# Substitutions in a minibinder against a DUF4352 protein

The target is a DUF4352 domain-containing protein from *Nonomuraea*.

Target sequence: MGGALTLQGTDPALKVSVTLNRVINPATPASDFLKPQSGNKLAAVEITLTNAGQAVYTDAPTTGAWLIDAEGRQYRFSLSNVTEGQSFGGTVTVNAGDSRKGVIVFEVPEAVRLTTFQFGLNYGIASQKGEWTLS

Starting binder: SPSAEERREIRATLRQLGKMRKLFRREGKSEAFFMEVAKEHVLLFLAEFPGFRPSLRAFADAADAAQ

The two are predicted to dock like this:
Amino acid sequence: MGGALTLQGTDPALKVSVTLNRVINPATPASDFLKPQSGNKLAAVEITLTNAGQAVYTDAPTTGAWLIDAEGRQYRFSLSNVTEGQSFGGTVTVNAGDSRKGVIVFEVPEAVRLTTFQFGLNYGIASQKGEWTLS
Amino acid sequence: SPSAEERREIRATLRQLGKMRKLFRREGKSEAFFMEVAKEHVLLFLAEFPGFRPSLRAFADAADAAQ
């Protein structure tokens, strides 16, 4: 954790340095809105996106993220909010040299062992993925 | 219901979805795959607006019931 990987977008000129700041497991629901189902919990990651390229970076970072457990199961984001940080919302726009920090929330089984955070640019369609070990 | 500012942001987001569709098409992604990602993107956007939260709750509950 704390490691940064520089990823390329679908356009090779798009470069974004992605830092996994922290893993929040369990994460605290901010309200009753979309609280996790019985048997599940919220987990979250906080990442920082730094535009290392020359062009404006526009993306929906939450759509490009997965958590992976020890059995290889993949989890997509939850719309729930957590008290530990702010989500990216729908779209971010980051000028060259600037950064944006946010939290991505996932609903997972309470007993799950999460092992990997995976992230890709451009709504997750960029071929290059970054992976961070969560142990 | 959404405010005037929220409606302007919704319209801007819809324009960006058009750009997203062109990107997906250029990268060889199917229309069905684009639609699935686009739905998630719209839901993320709408979840930021209190006026849409009851509708998002209803949608989430209906999706769970369909399991």
């Amino acid at each position: 954790m704390g490691g940064a990987l520089t990823l390329q977008g679908t356009d090779p000129a798009l470069k974004v340095s992605v830092t996994l700041n922290r893993v929040i497991n369990p994460a605290t629901p901010a309200s009753d809105f979309l609280k996790p189902q019985s048997g599940n919990k919220l987990a979250a990651v906080e990442i920082t996106l730094t535009n290392a390229g020359q062009a404006v970076y526009t993306d929906a970072p939450t759509t490009g993220a997965w958590l992976i457990d020890a059995e290889g199961r993949q989890y997509r984001f939850s719309l729930s909010n957590v008290t530990e940080g702010q989500s990216f919302g729908g779209t971010v726009t980051v000028n060259a040299g600037d950064s944006r920090k946010g939290v991505i929330v996932f609903e997972v089984p309470e007993a799950v062992r999460l092992t990997t955070f995976q992230f890709g640019l451009n709504y997750g369609i960029a071929s290059q993925k970054g992976e961070w070990t969560l142990s | 219901s959404p405010s005037a500012e929220e409606r302007r942001e919704i319209r801007a987001t819809l324009r960006q979805l058009g750009k997203m569709r062109k990107l997906f098409r250029r990268e060889g992604k199917s229309e069905a795959f684009f639609m699935e990602v686009a739905k998630e993107h719209v839901l993320l956007f709408l979840a930021e607006f209190p006026g849409f939260r009851p509708s998002l709750r209803a949608f989430a509950d209906a999706a769970d019931a369909a399991q």

All structures and binding changes described here are computational predictions, not laboratory measurements.

## Step 1: Q16D, H41D and A58P

The starting binder is the first parent sequence, meaning the best design so far. Its H41, on helix 2, contacts target A60, G90 and T91, hydrogen bonding to the last. Binder Q16 (helix 1) and A58 (helix 3) make no steady contact. What do two aspartates and a proline do?

Result: Predicted binding is sharply reduced, with no reliable placement of the binder. Burying a charge at position 41 may be costly, but the substitutions cannot be separated.

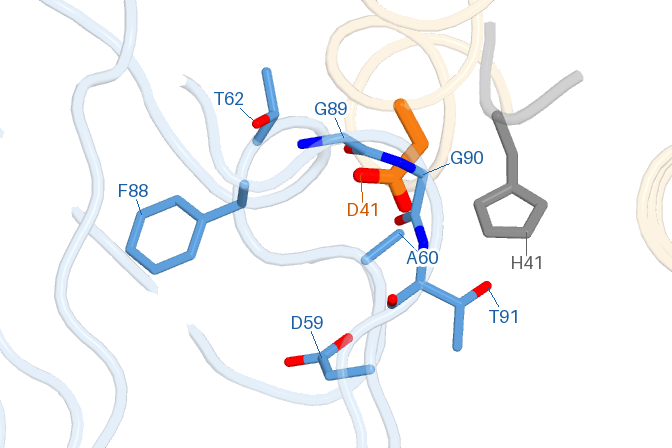
H41D overlaid on the parent's pose, with the old side chain gray, the new one orange, and target residues including A60, G90 and T91 blue. Throughout, dashed lines are the polar contacts of just the one model drawn; a bond that most other predictions lack is treated as absent in the text.

## Step 2: H41D and R53E

What if the same aspartate, facing target A60, G90 and T91, accompanies a charge reversal at binder R53, which touches target F33 from helix 3?

Result: Again predicted binding is greatly reduced, and the pose is uncertain. Suspicion falls on the shared substitution, H41D.

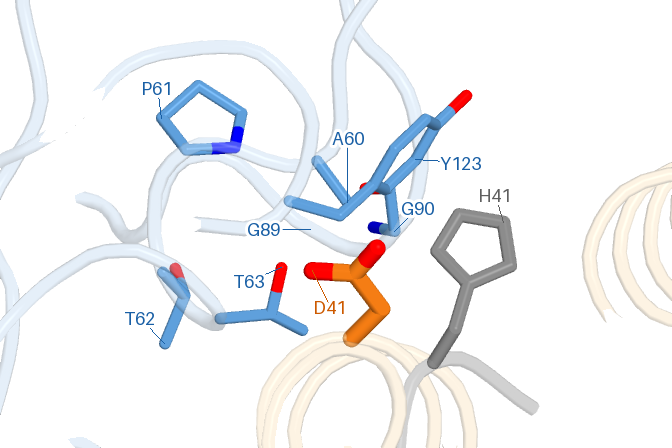
H41D overlaid on the parent's pose, near target A60, G90 and Y123.

## Step 3: H41I

Isoleucine's side chain cannot make the hydrogen bond that binder H41 forms with target T91. How does a hydrocarbon fare beside target A60 and G90?

Result: Predicted binding is greatly improved, and this variant becomes the parent sequence. I41 nestles against target A60, G90 and Y123. Binder Q16 and V37 gain contacts with target T58 and T63 respectively, while binder R57 loses its hydrogen bond to the backbone of target D32. Nonpolar packing seems worth more at position 41 than a hydrogen bond.

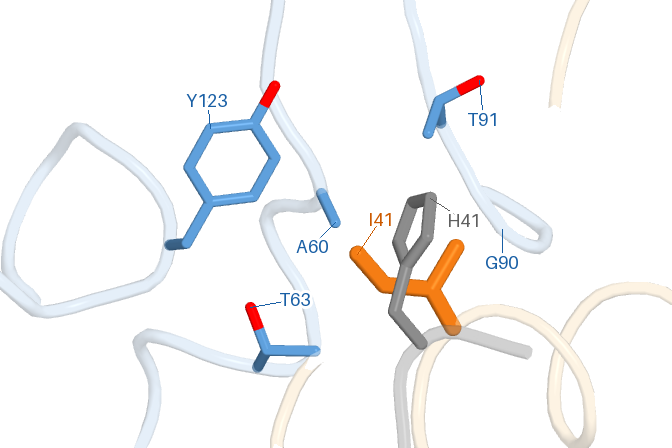
H41I among target A60, T63, G90, T91 and Y123.

## Step 4: L44R and R57M

Binder L44, on helix 2, rests against target T62, F77 and L79, while R57 on binder helix 3 now has no steady partner. What happens with arginine and methionine in their places?

Result: Predicted binding is strongly reduced, and no dependable pose emerges. Arginine's charge is probably a poor match for the target's oily phenylalanine and leucine, though R57M could contribute.

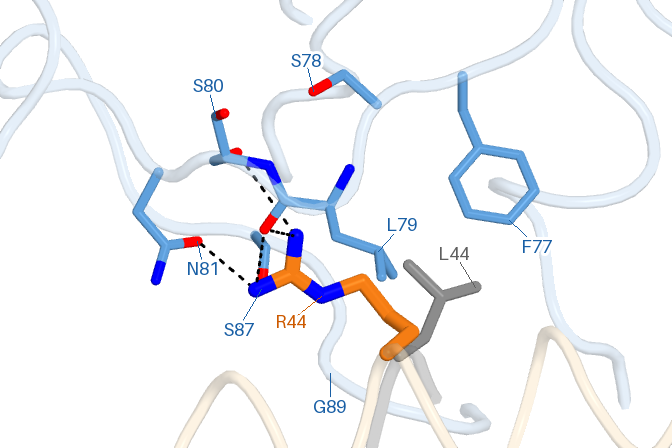
L44R near target F77, L79 and S87.

## Step 5: L23E and L43T

On binder helix 1, L23 meets target T10, N122, Y123 and I125. On helix 2, L43 meets target L79. How does the interface respond to more polar side chains?

Result: The binder has no clear placement, and predicted binding is much reduced. Both substitutions remove hydrophobic surface, and glutamate would likely have to shed water to sit against target Y123 and I125.

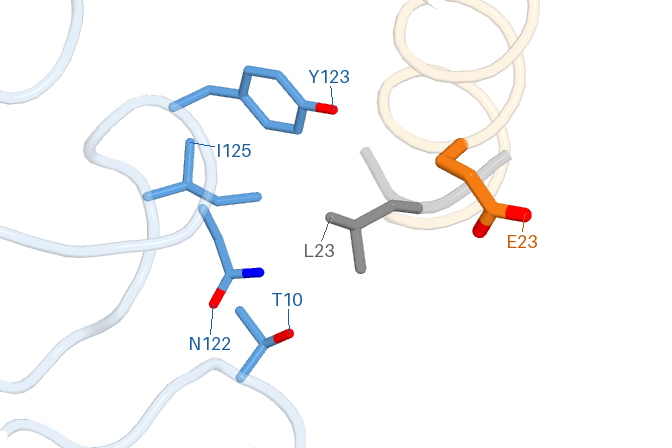
L23E superimposed on the parent's pose, beside target T10, N122, Y123 and I125.

## Step 6: A4D and G18A

Neither A4 nor G18, both on binder helix 1, consistently touches the target. Does changing them matter?

Result: Predicted binding is essentially unchanged, so the parent sequence stays. The new residues also lack steady contacts. Alanine generally suits a helix better than glycine, but no benefit shows here.

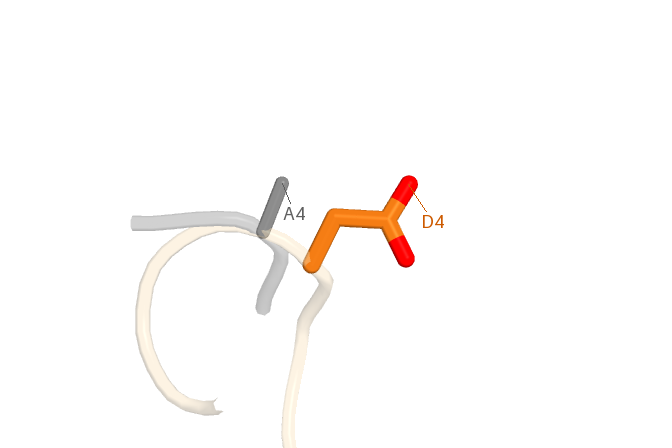
A4D, with no target residue close enough to draw.

## Step 7: I41T

Binder I41 lies against target A60, G90 and Y123. What does threonine, similarly branched but smaller and more polar, do there?

Result: Predicted binding is reduced. T41 keeps target A60 and G90 but no longer reaches Y123. Binder Q16 loses its contact with target T58, although binder A47 gains a backbone hydrogen bond to target N81. This single substitution suggests that isoleucine's nonpolar reach toward the tyrosine matters.

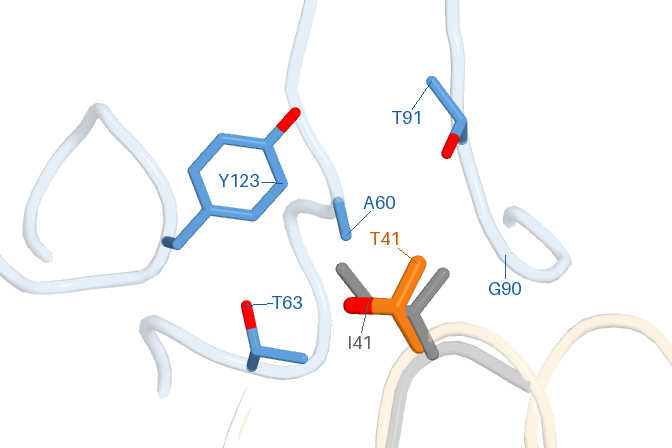
I41T with target A60, G90 and Y123.

## Step 8: Q16D, E27A and R53E

Binder Q16 touches target T58 and T91 and hydrogen bonds to T91 and T93. Farther along helix 1, binder E27 contacts target T10 and I125, while binder R53 lies against target F33. What comes of changing all three?

Result: The combination reduces predicted binding. D16 keeps the hydrogen bond to target T91 but not T93, A27 only grazes target I125, and E53 still meets target F33. Thinner contact along helix 1 is a plausible cause.

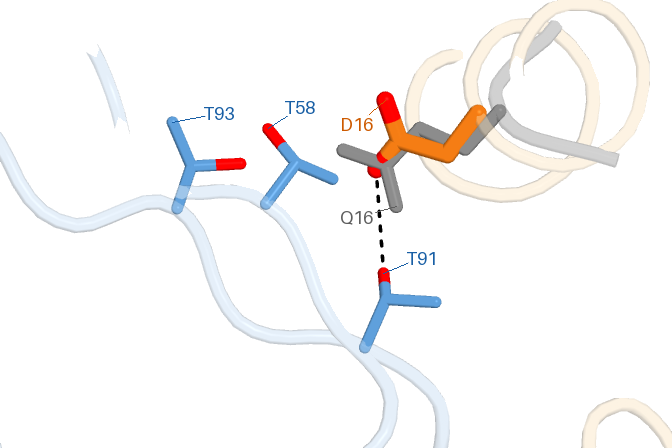
Q16D beside target T58, T91 and T93.

## Step 9: Q16Y, M20L and F45L

Binder Q16 faces target T58, T91 and T93, and M20, a helical turn away, leans on target Y123. F45 on binder helix 2 just brushes target G90. How does reshaping these side chains play out?

Result: Predicted binding is heavily reduced, leaving no trustworthy pose. Tyrosine may crowd the threonines, or leucine may fit less well than flexible methionine, but no cause is isolated.

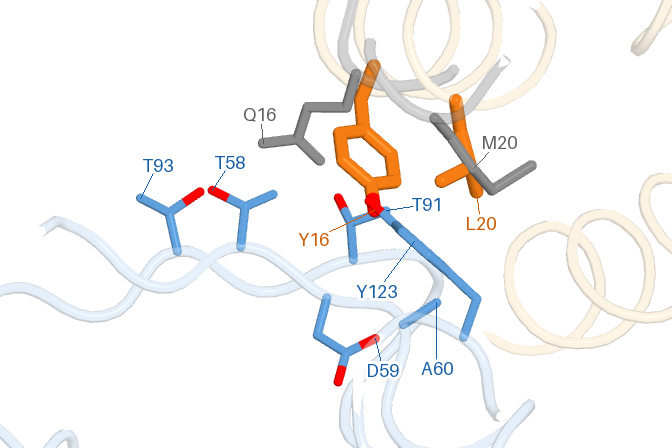
Q16Y and M20L overlaid on the parent's pose, near target T58, T91, T93 and Y123.

## Step 10: L23V

Valine is hydrophobic like leucine, but a carbon shorter. What is its effect at binder position 23, where leucine touches target T10, N122, Y123 and I125?

Result: Predicted binding is reduced. V23 retains only a faint contact with target T10, so this position apparently needs length as well as hydrophobicity.

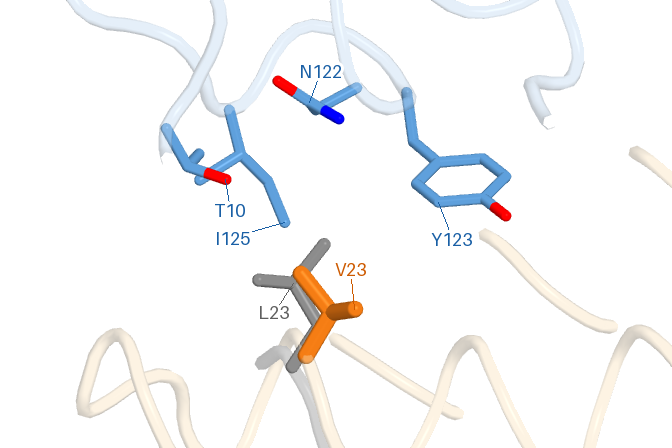
L23V with target T10, N122, Y123 and I125.

## Step 11: I10Y, Q16D and A58P

Binder I10 (helix 1) and A58 (helix 3) have no lasting target contacts, whereas Q16 engages target T58, T91 and T93. How does aspartate at 16 fare in this company?

Result: Predicted binding is improved, and all three substitutions enter the parent sequence. D16 touches target T58 and T91 and hydrogen bonds to T91, while binder A47 gains a backbone hydrogen bond to target N81. Y10 and P58 stay off the interface. The contacts do not explain the gain, since that backbone bond also appears in steps 7 and 8.

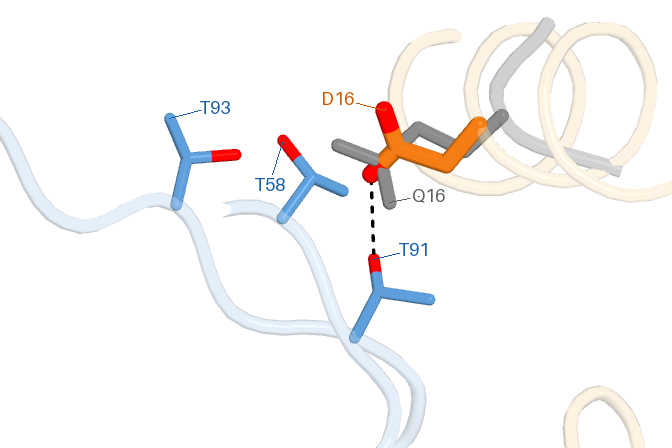
Q16D facing target T58, T91 and T93.

## Step 12: E27S, L44H and E48S

Binder E27 contacts target T10 and I125. On binder helix 2, L44 covers target T62, F77 and L79, and E48 touches target G89. What do two serines and a histidine bring?

Result: Predicted binding is sharply reduced, with no convincing pose. As in step 4, a more polar residue at 44 is a likely cause, although shortening the glutamates may add to the loss.

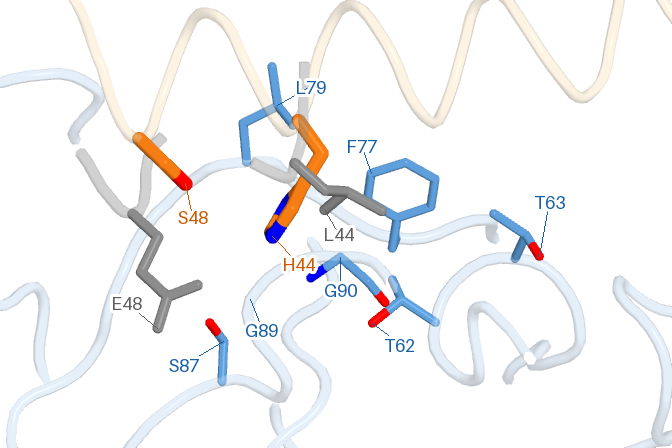
L44H and E48S near target T62, F77, L79 and G89.

## Step 13: D16Q, E27A and I41H

Binder D16 sits by target T58 and T91, E27 by target T10 and I125, and I41 by target A60, G90 and Y123. What if 16 and 41 regain their starting residues while 27 becomes alanine?

Result: Predicted binding is greatly reduced. H41 hydrogen bonds to target T91 but misses Y123, which now hydrogen bonds to binder Q16. A27 scarcely reaches target I125, and binder A47 loses target L79 and N81. Given step 3, removing isoleucine probably explains much of the drop.

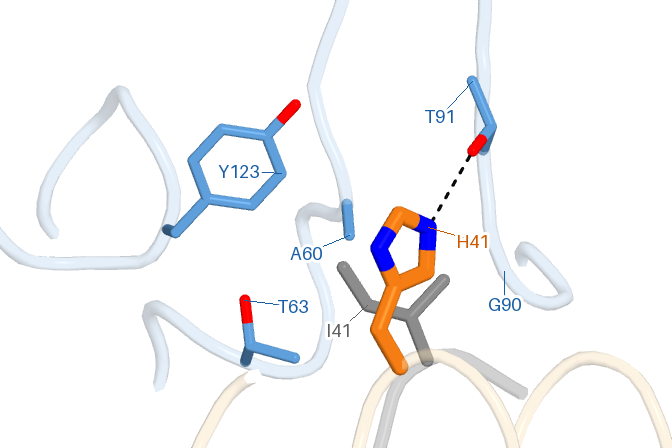
I41H among target A60, G90, T91 and Y123.

## Step 14: I41D and R53E

In this parent sequence, I41 still contacts target A60, G90 and Y123, but R53 has no steady partner. What follows when both turn acidic?

Result: The pair strongly reduces predicted binding. D41 trades packing for hydrogen bonds to target T91, including its backbone, while binder D16 loses its own bond to that residue and its contact with target T58. E53 stays out of contact. The new bonds probably cannot repay the cost of putting charge in a nonpolar site.

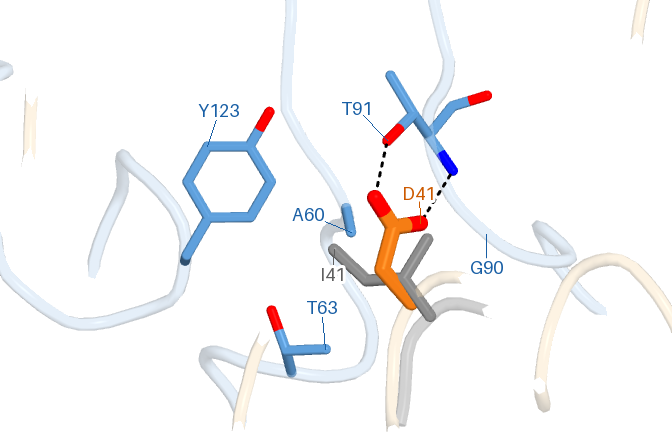
I41D beside target A60, G90, T91 and Y123.

## Step 15: L23W, V37H and I41S

Binder L23 touches target T10, N122, Y123 and I125. On binder helix 2, V37 meets target T63, and I41 meets target A60, G90 and Y123. What happens when the first two grow and the third shrinks?

Result: Predicted binding is severely reduced, and the pose is unresolved. Serine likely gives up even more packing than threonine does in step 7, and the new rings may not fit.

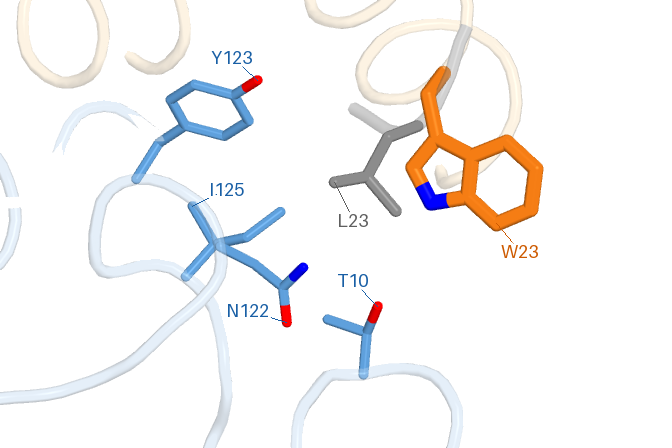
L23W superimposed on the parent's pose, near target T10, N122, Y123 and I125.

## Step 16: R53E and A60L

Binder R53 and the binder's own A60 both lie on helix 3 without steady target contacts. Do glutamate and leucine make a difference there?

Result: Predicted binding is improved, and both join the parent sequence. Neither new residue engages the target, and binder A47 loses its contacts with target L79 and N81, so the interface offers no explanation. An indirect effect on the binder's fold or charge is possible.

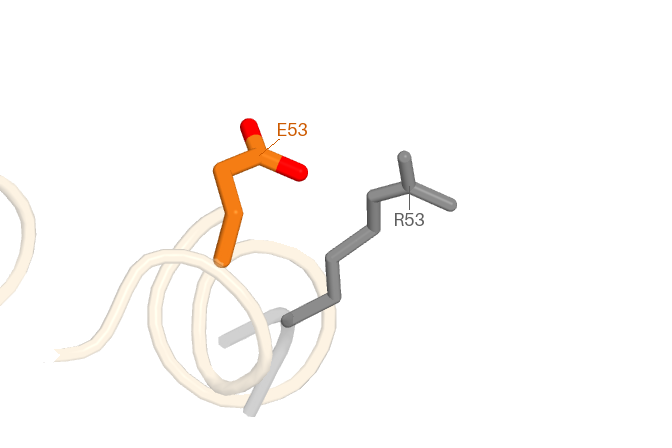
R53E, with no target residue near enough to show.

## Step 17: L44Y and E48Y

Binder L44 rests on target T62, F77 and L79, while E48 now only skims target Q86 and G89. How do two tyrosines compare?

Result: Predicted binding is greatly reduced. Y44 keeps leucine's partners and adds target G89 and G90, and both tyrosines hydrogen bond to target S87. However, binder D16 loses its contact with target T58 and its hydrogen bond to T91, and binder I41 loses target G90. The bulky rings may nudge the binder out of a better fit.

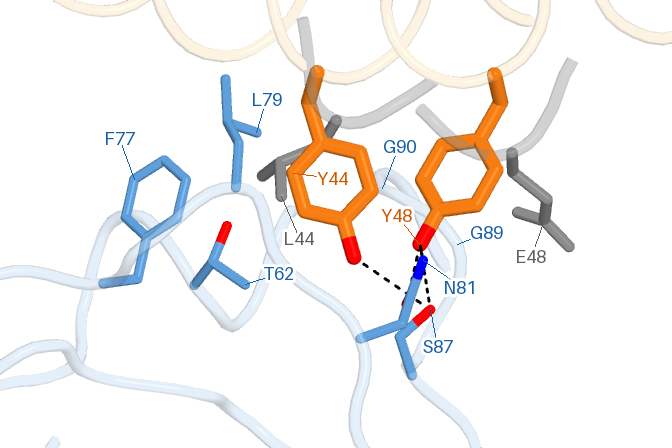
L44Y and E48Y near target T62, F77, L79 and S87.

## What this target wants from a binder

The top-ranked variant comes from step 16. It carries I10Y, Q16D, H41I, R53E, A58P and A60L, its interface is confidently modelled, and its predicted binding is greatly improved over the start.

Final binder: SPSAEERREYRATLRDLGKMRKLFRREGKSEAFFMEVAKEIVLLFLAEFPGFEPSLRPFLDAADAAQ

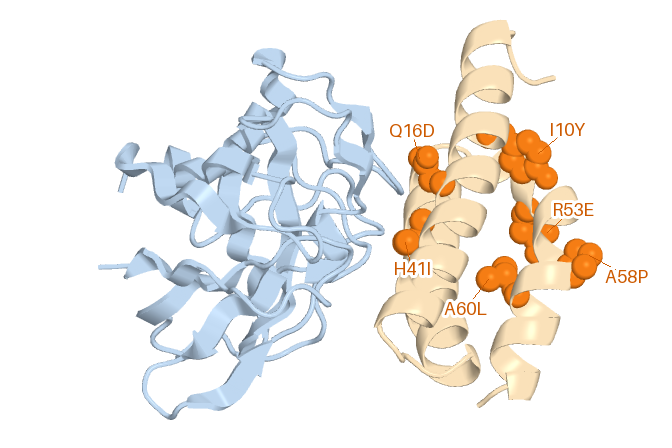
The final complex, with the target pale blue, the binder pale orange, and side chains that differ from the start as orange spheres.

The predictions favor a largely hydrophobic face built from binder helices 1 and 2. The clearest preferences are for isoleucine at 41, spanning target A60, G90 and Y123, and leucine at 23, long enough to reach target Y123 and I125. Leucine also appears to suit binder position 44, against target T62, F77 and L79, although its replacements are only tested alongside other substitutions.

Binder M20, F24, E27, K29 and F33 complete the modelled packing around target Y123 and I125, while binder V37 and L43 cover target T63 and L79. Polar contacts flank this face: binder E40 forms a salt bridge with target R76, and binder D16 hydrogen bonds to target T91. None of these positions is tested alone.

The predictions disfavor polar or charged residues at binder position 41 and a shorter side chain at 23. Less directly, they argue against charge or large rings at 23 and 44. Substitutions away from the interface may help, but within it, extra hydrogen bonds are not expected to make up for the loss of a snug nonpolar fit.